# Nanobody replacements against a papain-family peptidase domain

The target was Peptidase C1A papain C-terminal domain-containing protein, from Euteleostomi.

Target sequence: VAITFCLPNGTCHYNPATRAATCSKFVELPYADEAALKDAVANIGPVSVAIDAKQPSFFLYRSGVYDDPRCTGDTNHAVLAIGYGTLDGKDFWLVKNSWGEYFGDKGYIRMSRNKGNHCGIASYGSYPQI

Starting nanobody, numbered sequentially along the chain: QVQLQESGGGLVQAGGSLRLSCAASGSTLSNYYVGWYRQAPGKEREQVAGITSDGLTAYADSVKGRFTISRDNDTVYLQMNSLKPEDTAVYYCAAIYSPGGSLYGSPLYWGQGTQVTVSS

All structures and outcomes here were computed predictions, and none was checked by experiment.

## 1. Y33M/G105F

Binder Tyr33 in CDR1 rested against target Phe59, while Gly105 in CDR3 had no consistent contact. Replacing both reduced predicted binding, so the starting design remained the template. The complex could not be modelled reliably, which left the cause open.

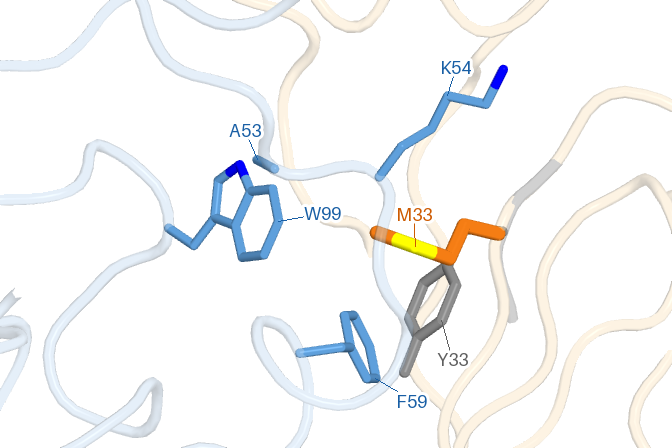
Y33M near target Ala53, Lys54, Phe59 and Trp99, with the old side chain gray, the new one orange and target residues blue. Throughout, dashed lines are the polar contacts of just the one model drawn; the discussion ignores those that don't recur across predictions.

## 2. Y33F/Y59I/I96S

Binder Tyr33 and CDR3 Ile96 shared target Phe59, and Ile96 also reached target Trp99. Tyr59 in CDR2 only grazed target Leu60. The predicted effect was negative, and no dependable binding geometry emerged. Putting a small, polar serine beside two aromatic rings may have cost hydrophobic contact, though that replacement was not isolated.

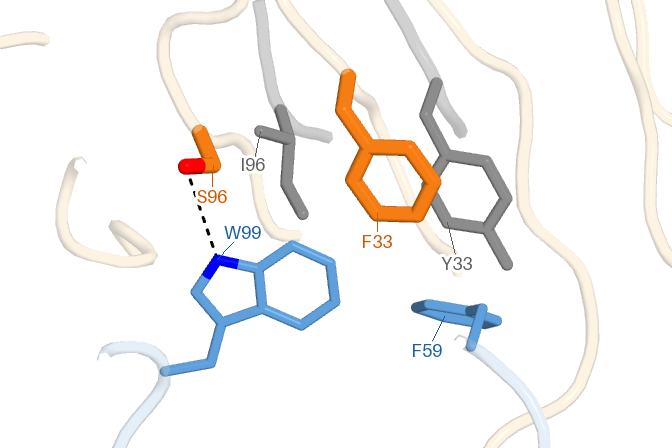
Y33F and I96S beside target Phe59 and Trp99.

## 3. S102T/Y104F/L108I

In CDR3, Ser102 brushed target Asn76 and Leu108 leaned on target Trp99. Binder Tyr104 lay along the target loop from Thr75 to Ala78, with a backbone-to-backbone hydrogen bond to Asn76. This set was predicted to diminish binding.

Thr102 and Ile108 behaved like their predecessors, whereas Phe104 kept the hydrogen bond but lost the packing. New bonds from the backbone of binder Gly105 and Ser106 to target His77 and Trp99 apparently did not make up for the looser fit.

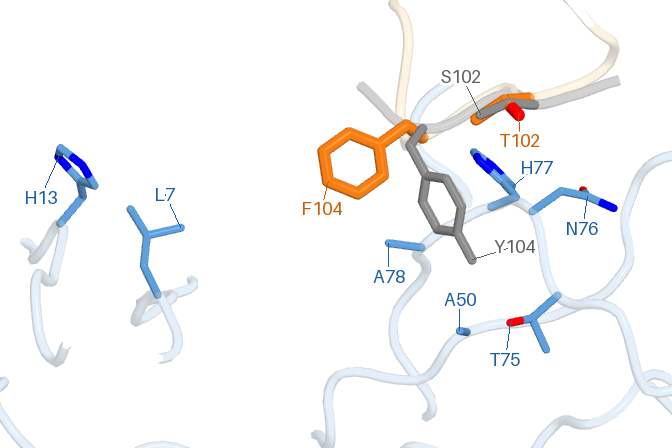
Y104F and S102T near target His13 and the Thr75 to Ala78 loop.

## 4. T52D/Y59L

In CDR2, Thr52 sat against target Pro56, and Tyr59 skimmed target Leu60. Predicted binding was essentially unchanged, and the template was kept. Asp52 made only faint contact with target Lys54 and Pro56, and Leu59 stayed peripheral. Binder Tyr33 picked up contact with Pro56, perhaps offsetting the loss of the threonine.

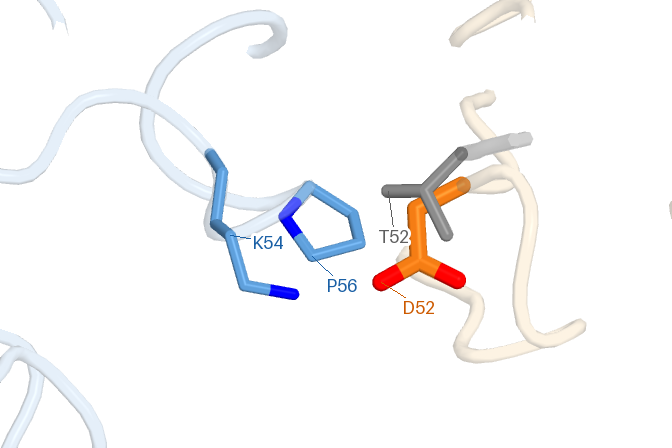
T52D beside target Lys54 and Pro56.

## 5. I96A/Y104S/L108Q

These CDR3 residues covered much of the site: Ile96 met target Phe59 and Trp99, Tyr104 followed the target's Asn76 loop, and Leu108 also met Trp99. The replacements were predicted to be harmful, and the binder's placement became uncertain. Each was smaller or more polar than the original, so lost hydrophobic surface was a plausible cause.

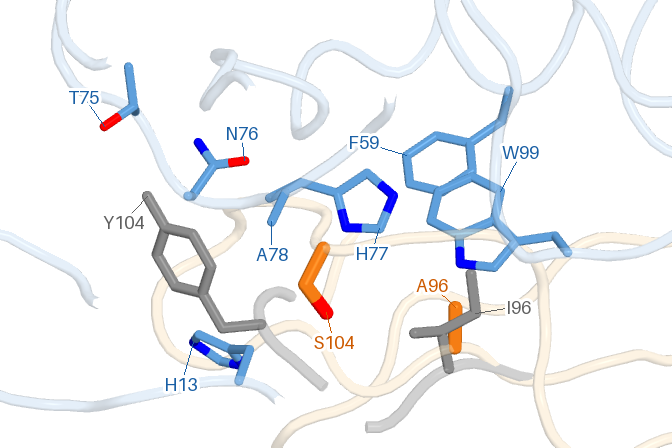
Y104S and I96A, laid onto the template's pose, with target Phe59, Trp99 and Thr75 to Ala78.

## 6. T52I

Binder Thr52, which contacted target Pro56, was replaced alone. Predicted binding was reduced, and there was no trustworthy pose to explain why. Isoleucine keeps threonine's branching but exchanges its hydroxyl for an ethyl group, so extra hydrophobicity alone seemed insufficient here.

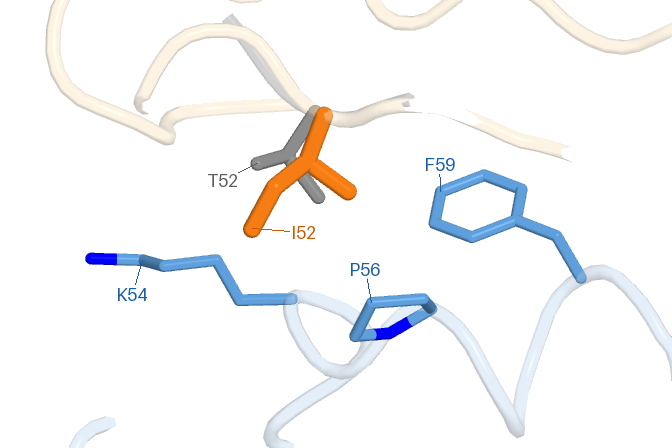
T52I with target Lys54, Pro56 and Phe59.

## 7. G50A/L108V

Gly50 in CDR2 had no stable partner, and Leu108 in CDR3 lay against target Trp99. The pair improved predicted binding and became the template.

Ala50 reached Phe59 and Leu60 in a target helix, while Val108 kept Trp99 and added target Phe103. Binder Tyr33 and Gln47 gave up their packing against Phe59, and Tyr33 formed a hydrogen bond to the backbone of target Lys54. The small aliphatic groups probably fitted these hydrophobic surfaces well, but their contributions could not be separated.

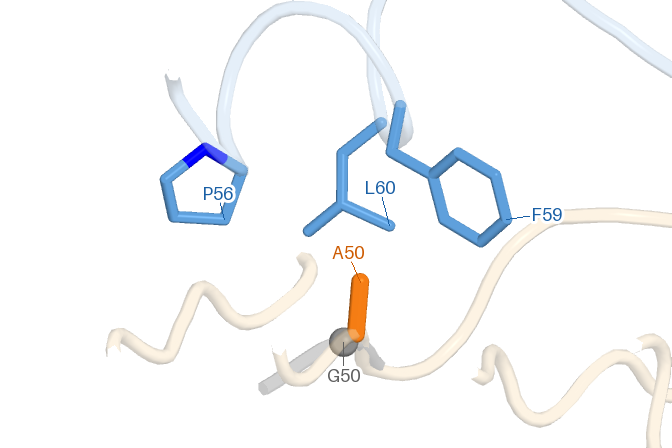
G50A next to target Pro56, Phe59 and Leu60.

## 8. G101T/L103Q

Gly101 in CDR3 lightly touched target Lys54 and Asn76. Binder Leu103 nestled among target Ala53, His77 and Trp99, its backbone bonded to that of Asn76. Binding was predicted to diminish.

Neither new residue held a consistent contact. Binder Pro99 reached Ala53, but Gln47 lost its bond to the backbone of target Tyr61. A glutamine amide is costly to bury without polar partners, which may explain why it left the leucine's niche.

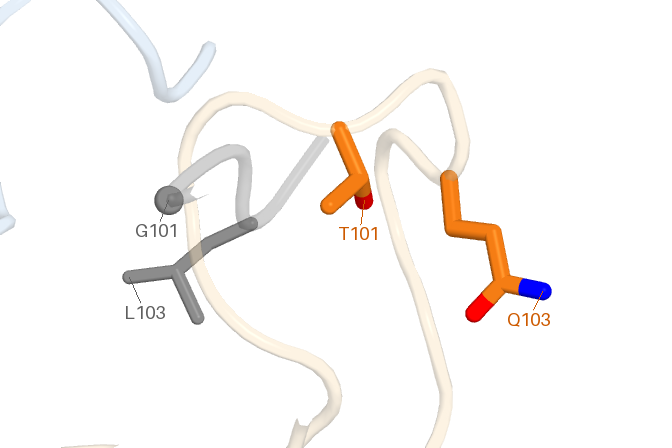
L103Q and G101T, with the old binder laid onto the new pose and no target residue close enough to draw.

## 9. Y33R/V34Y/I96F

In CDR1, Tyr33 lay against target Lys54 and bonded to its backbone, while Val34 grazed target Phe59. Binder Ile96 contacted target Phe59 and Trp99. The predicted effect was strongly negative, with no reliable pose. Arginine near a lysine could have caused repulsion, and two added rings could have crowded Phe59, but both explanations remained conjecture.

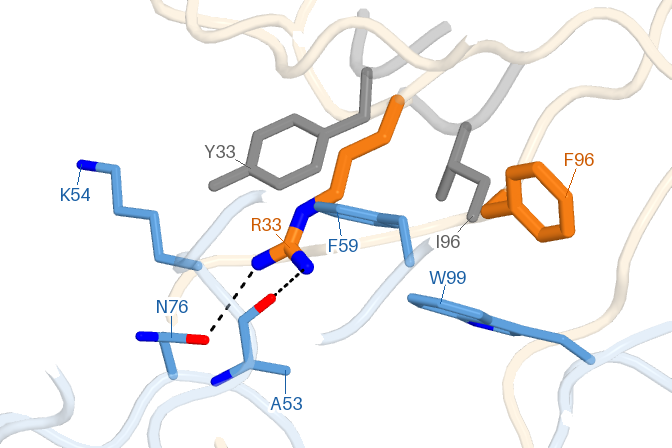
Y33R and I96F with target Ala53, Lys54, Phe59, Asn76 and Trp99.

## 10. A50N/A58L/Y59W

All three CDR2 positions faced the target helix: Ala50 met its Phe59 and Leu60, Ala58 met Pro56 and Leu60, and binder Tyr59 just reached Leu60. Predicted binding was greatly reduced. The new contacts could not be assigned with confidence. Every replacement added bulk, suggesting that this closely fitting face had little spare room.

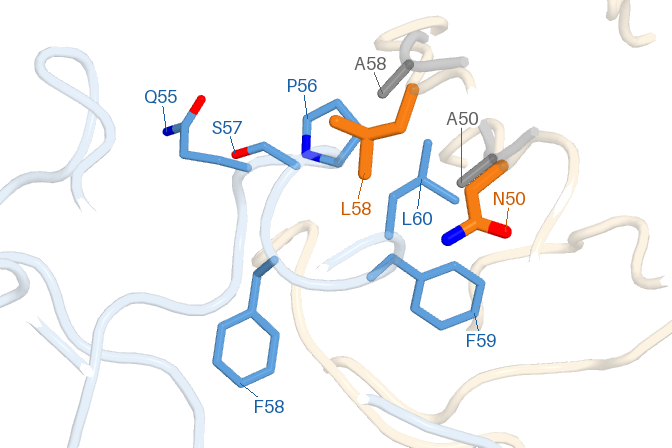
A58L and A50N, laid onto the template's pose, beside target Gln55 to Leu60.

## 11. Y33F

Binder Tyr33 both rested on target Lys54 and hydrogen-bonded to its backbone. Removing its hydroxyl was predicted to boost binding, and this design became the template.

Phe33 kept the packing without the bond. A hydroxyl must shed water to enter an interface, and this one may not have repaid that cost. The same replacement had appeared in design 2, where its companions or the earlier template probably accounted for the different outcome.

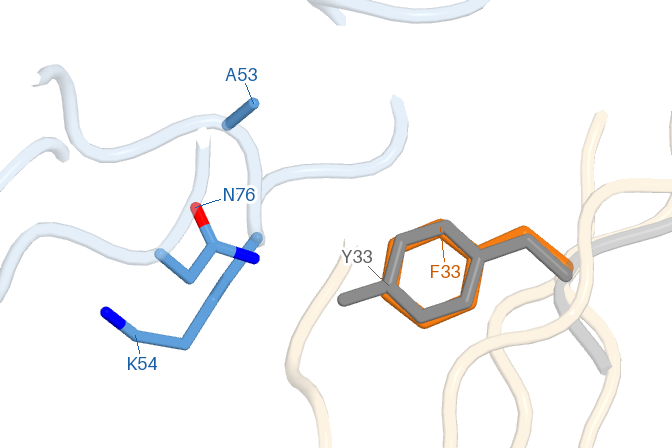
Y33F near target Ala53, Lys54 and Asn76.

## 12. A50G/T52F/S102W

Binder Ala50 contacted target Phe59 and Leu60, Thr52 met target Pro56, and Ser102 only brushed target Asn76. The combination was predicted to be helpful and was carried forward as the template.

The binder shifted. Trp102 spread across target His13 and Thr75 to Ala78, Phe52 lay against target Lys54, and Gly50 kept only slight contact with Phe59. In the framework, Tyr37 reached target Tyr102, and Gln47 gained packing and a hydrogen bond with Phe59. Meanwhile, binder Phe33 left Lys54, Ile96 left Phe59, and Tyr104 lost its backbone bond to Asn76. The broad tryptophan contact likely helped outweigh those losses, although three replacements came together.

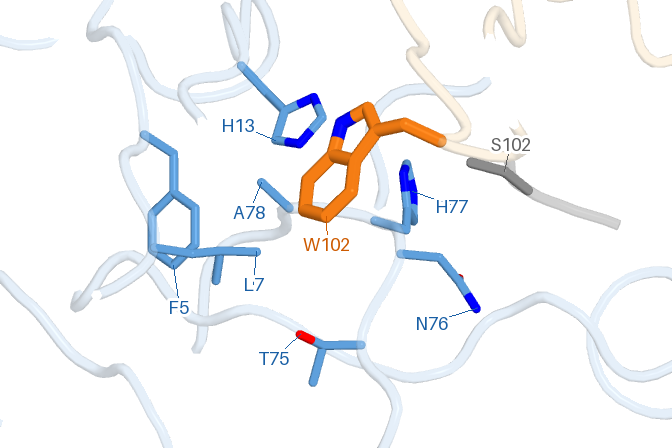
S102W with target Phe5, Leu7, His13 and Thr75 to Ala78.

## 13. Y59I/W102S/S106R

Binder Trp102 covered target His13 and the Asn76 loop. Binder Tyr59 was marginal at target Leu60, as was CDR3 Ser106 at target Pro16 and Ser98. These replacements reduced predicted binding.

All three new side chains made only glancing contacts. CDR3 rearranged its backbone hydrogen bonds, regaining the one from Tyr104 to target Asn76, and binder Leu103 lost contact with target Lys54. Removal of the large indole ring was the likeliest cause.

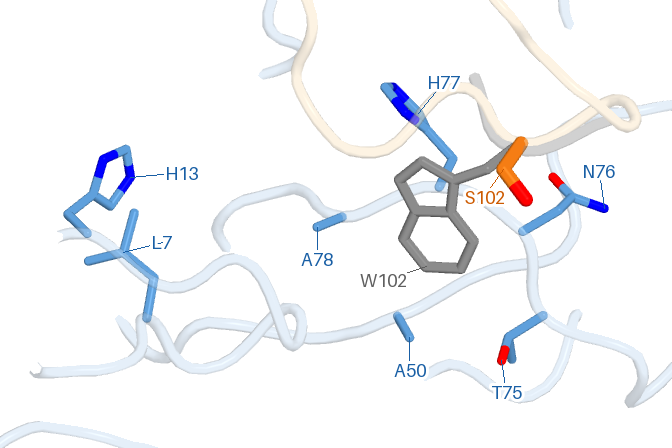
W102S near target Leu7, His13 and Thr75 to Ala78.

## 14. F52T/W102D

Binder Phe52 leaned on target Lys54, and Trp102 spanned target His13 and Thr75 to Ala78. Replacing both was predicted to be very harmful.

The pose moved, with Thr52 returning to target Pro56 and Asp102 scarcely reaching Asn76. Binder Tyr104 re-engaged Asn76 and His77, but Gln47 lost its hold on target Phe59. Alongside design 13, this supported a role for Trp102. The larger drop could have reflected the added charge, the loss of Phe52, or both.

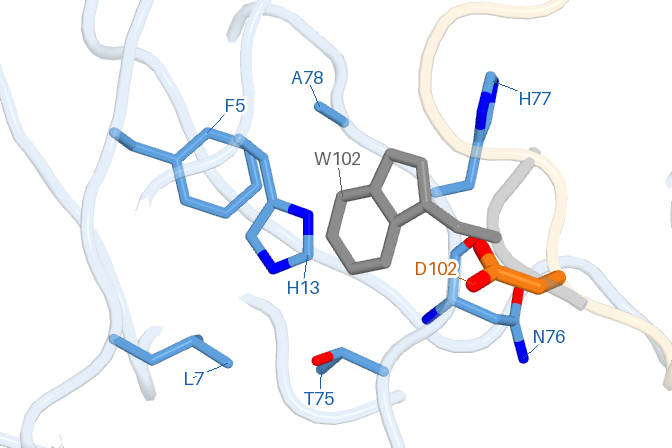
W102D with target Phe5, Leu7, His13 and Thr75 to Ala78.

## 15. S98T/L103F

Ser98 in CDR3 had no regular contact. Binder Leu103 fitted among target Ala53, Lys54, His77 and Trp99, with its backbone bonded to Asn76 and His77. The predicted effect was negative, and the template stood.

Thr98 remained unengaged. Phe103 kept most of the leucine's contacts but lost Lys54 and the bond to His77, while neighbouring Trp102 lost target His13, His77 and Ala78. The bulkier ring may have displaced the tryptophan.

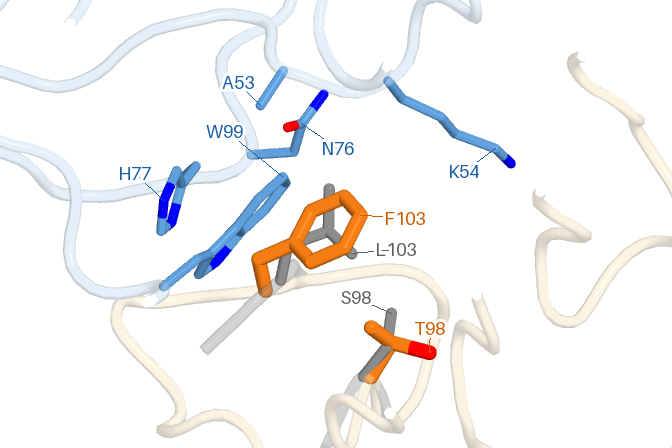
L103F and S98T with target Ala53, Lys54, Asn76, His77 and Trp99.

## What the predictions favored

Design 12 was the best overall, with a confidently modelled interface and predicted binding far above the start. It carried Y33F/T52F/S102W/L108V, position 50 having returned to glycine.

Final sequence: QVQLQESGGGLVQAGGSLRLSCAASGSTLSNYFVGWYRQAPGKEREQVAGIFSDGLTAYADSVKGRFTISRDNDTVYLQMNSLKPEDTAVYYCAAIYSPGGWLYGSPVYWGQGTQVTVSS

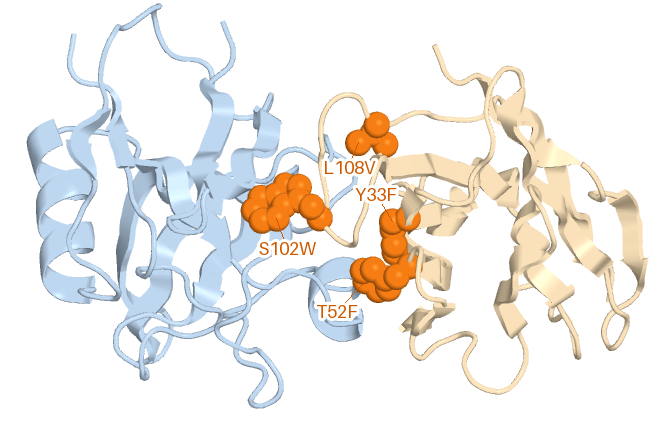
The final complex, with the target pale blue, the binder pale orange and side chains that differ from the start as orange spheres.

The predictions favored a hydrophobic CDR3: a large aromatic at 102 over target His13 and the Asn76 loop, leucine at 103 with its backbone bonded to that loop, and aliphatic Ile96 and Val108 against target Trp99. Binder Tyr104 ended up hydrogen-bonded to target His13 and resting on Tyr14.

Around target Lys54 to Leu60, they favored phenylalanine at binder positions 33 and 52 and small residues at 50 and 58, though only Phe33's benefit was isolated. Framework Tyr37, Arg45 and Trp110 gathered around target Tyr102. Polar support came from binder Gln47 bonding to the target backbone, and from salt bridges joining binder Glu46 and Asp54 to target Arg62 and Lys54, respectively.

The predictions argued against isoleucine at binder position 52 and, in combined replacements, against small polar residues at 102, glutamine or phenylalanine at 103, non-aromatic residues at 33, departures from Ile96, and bulky side chains at 50 and 58.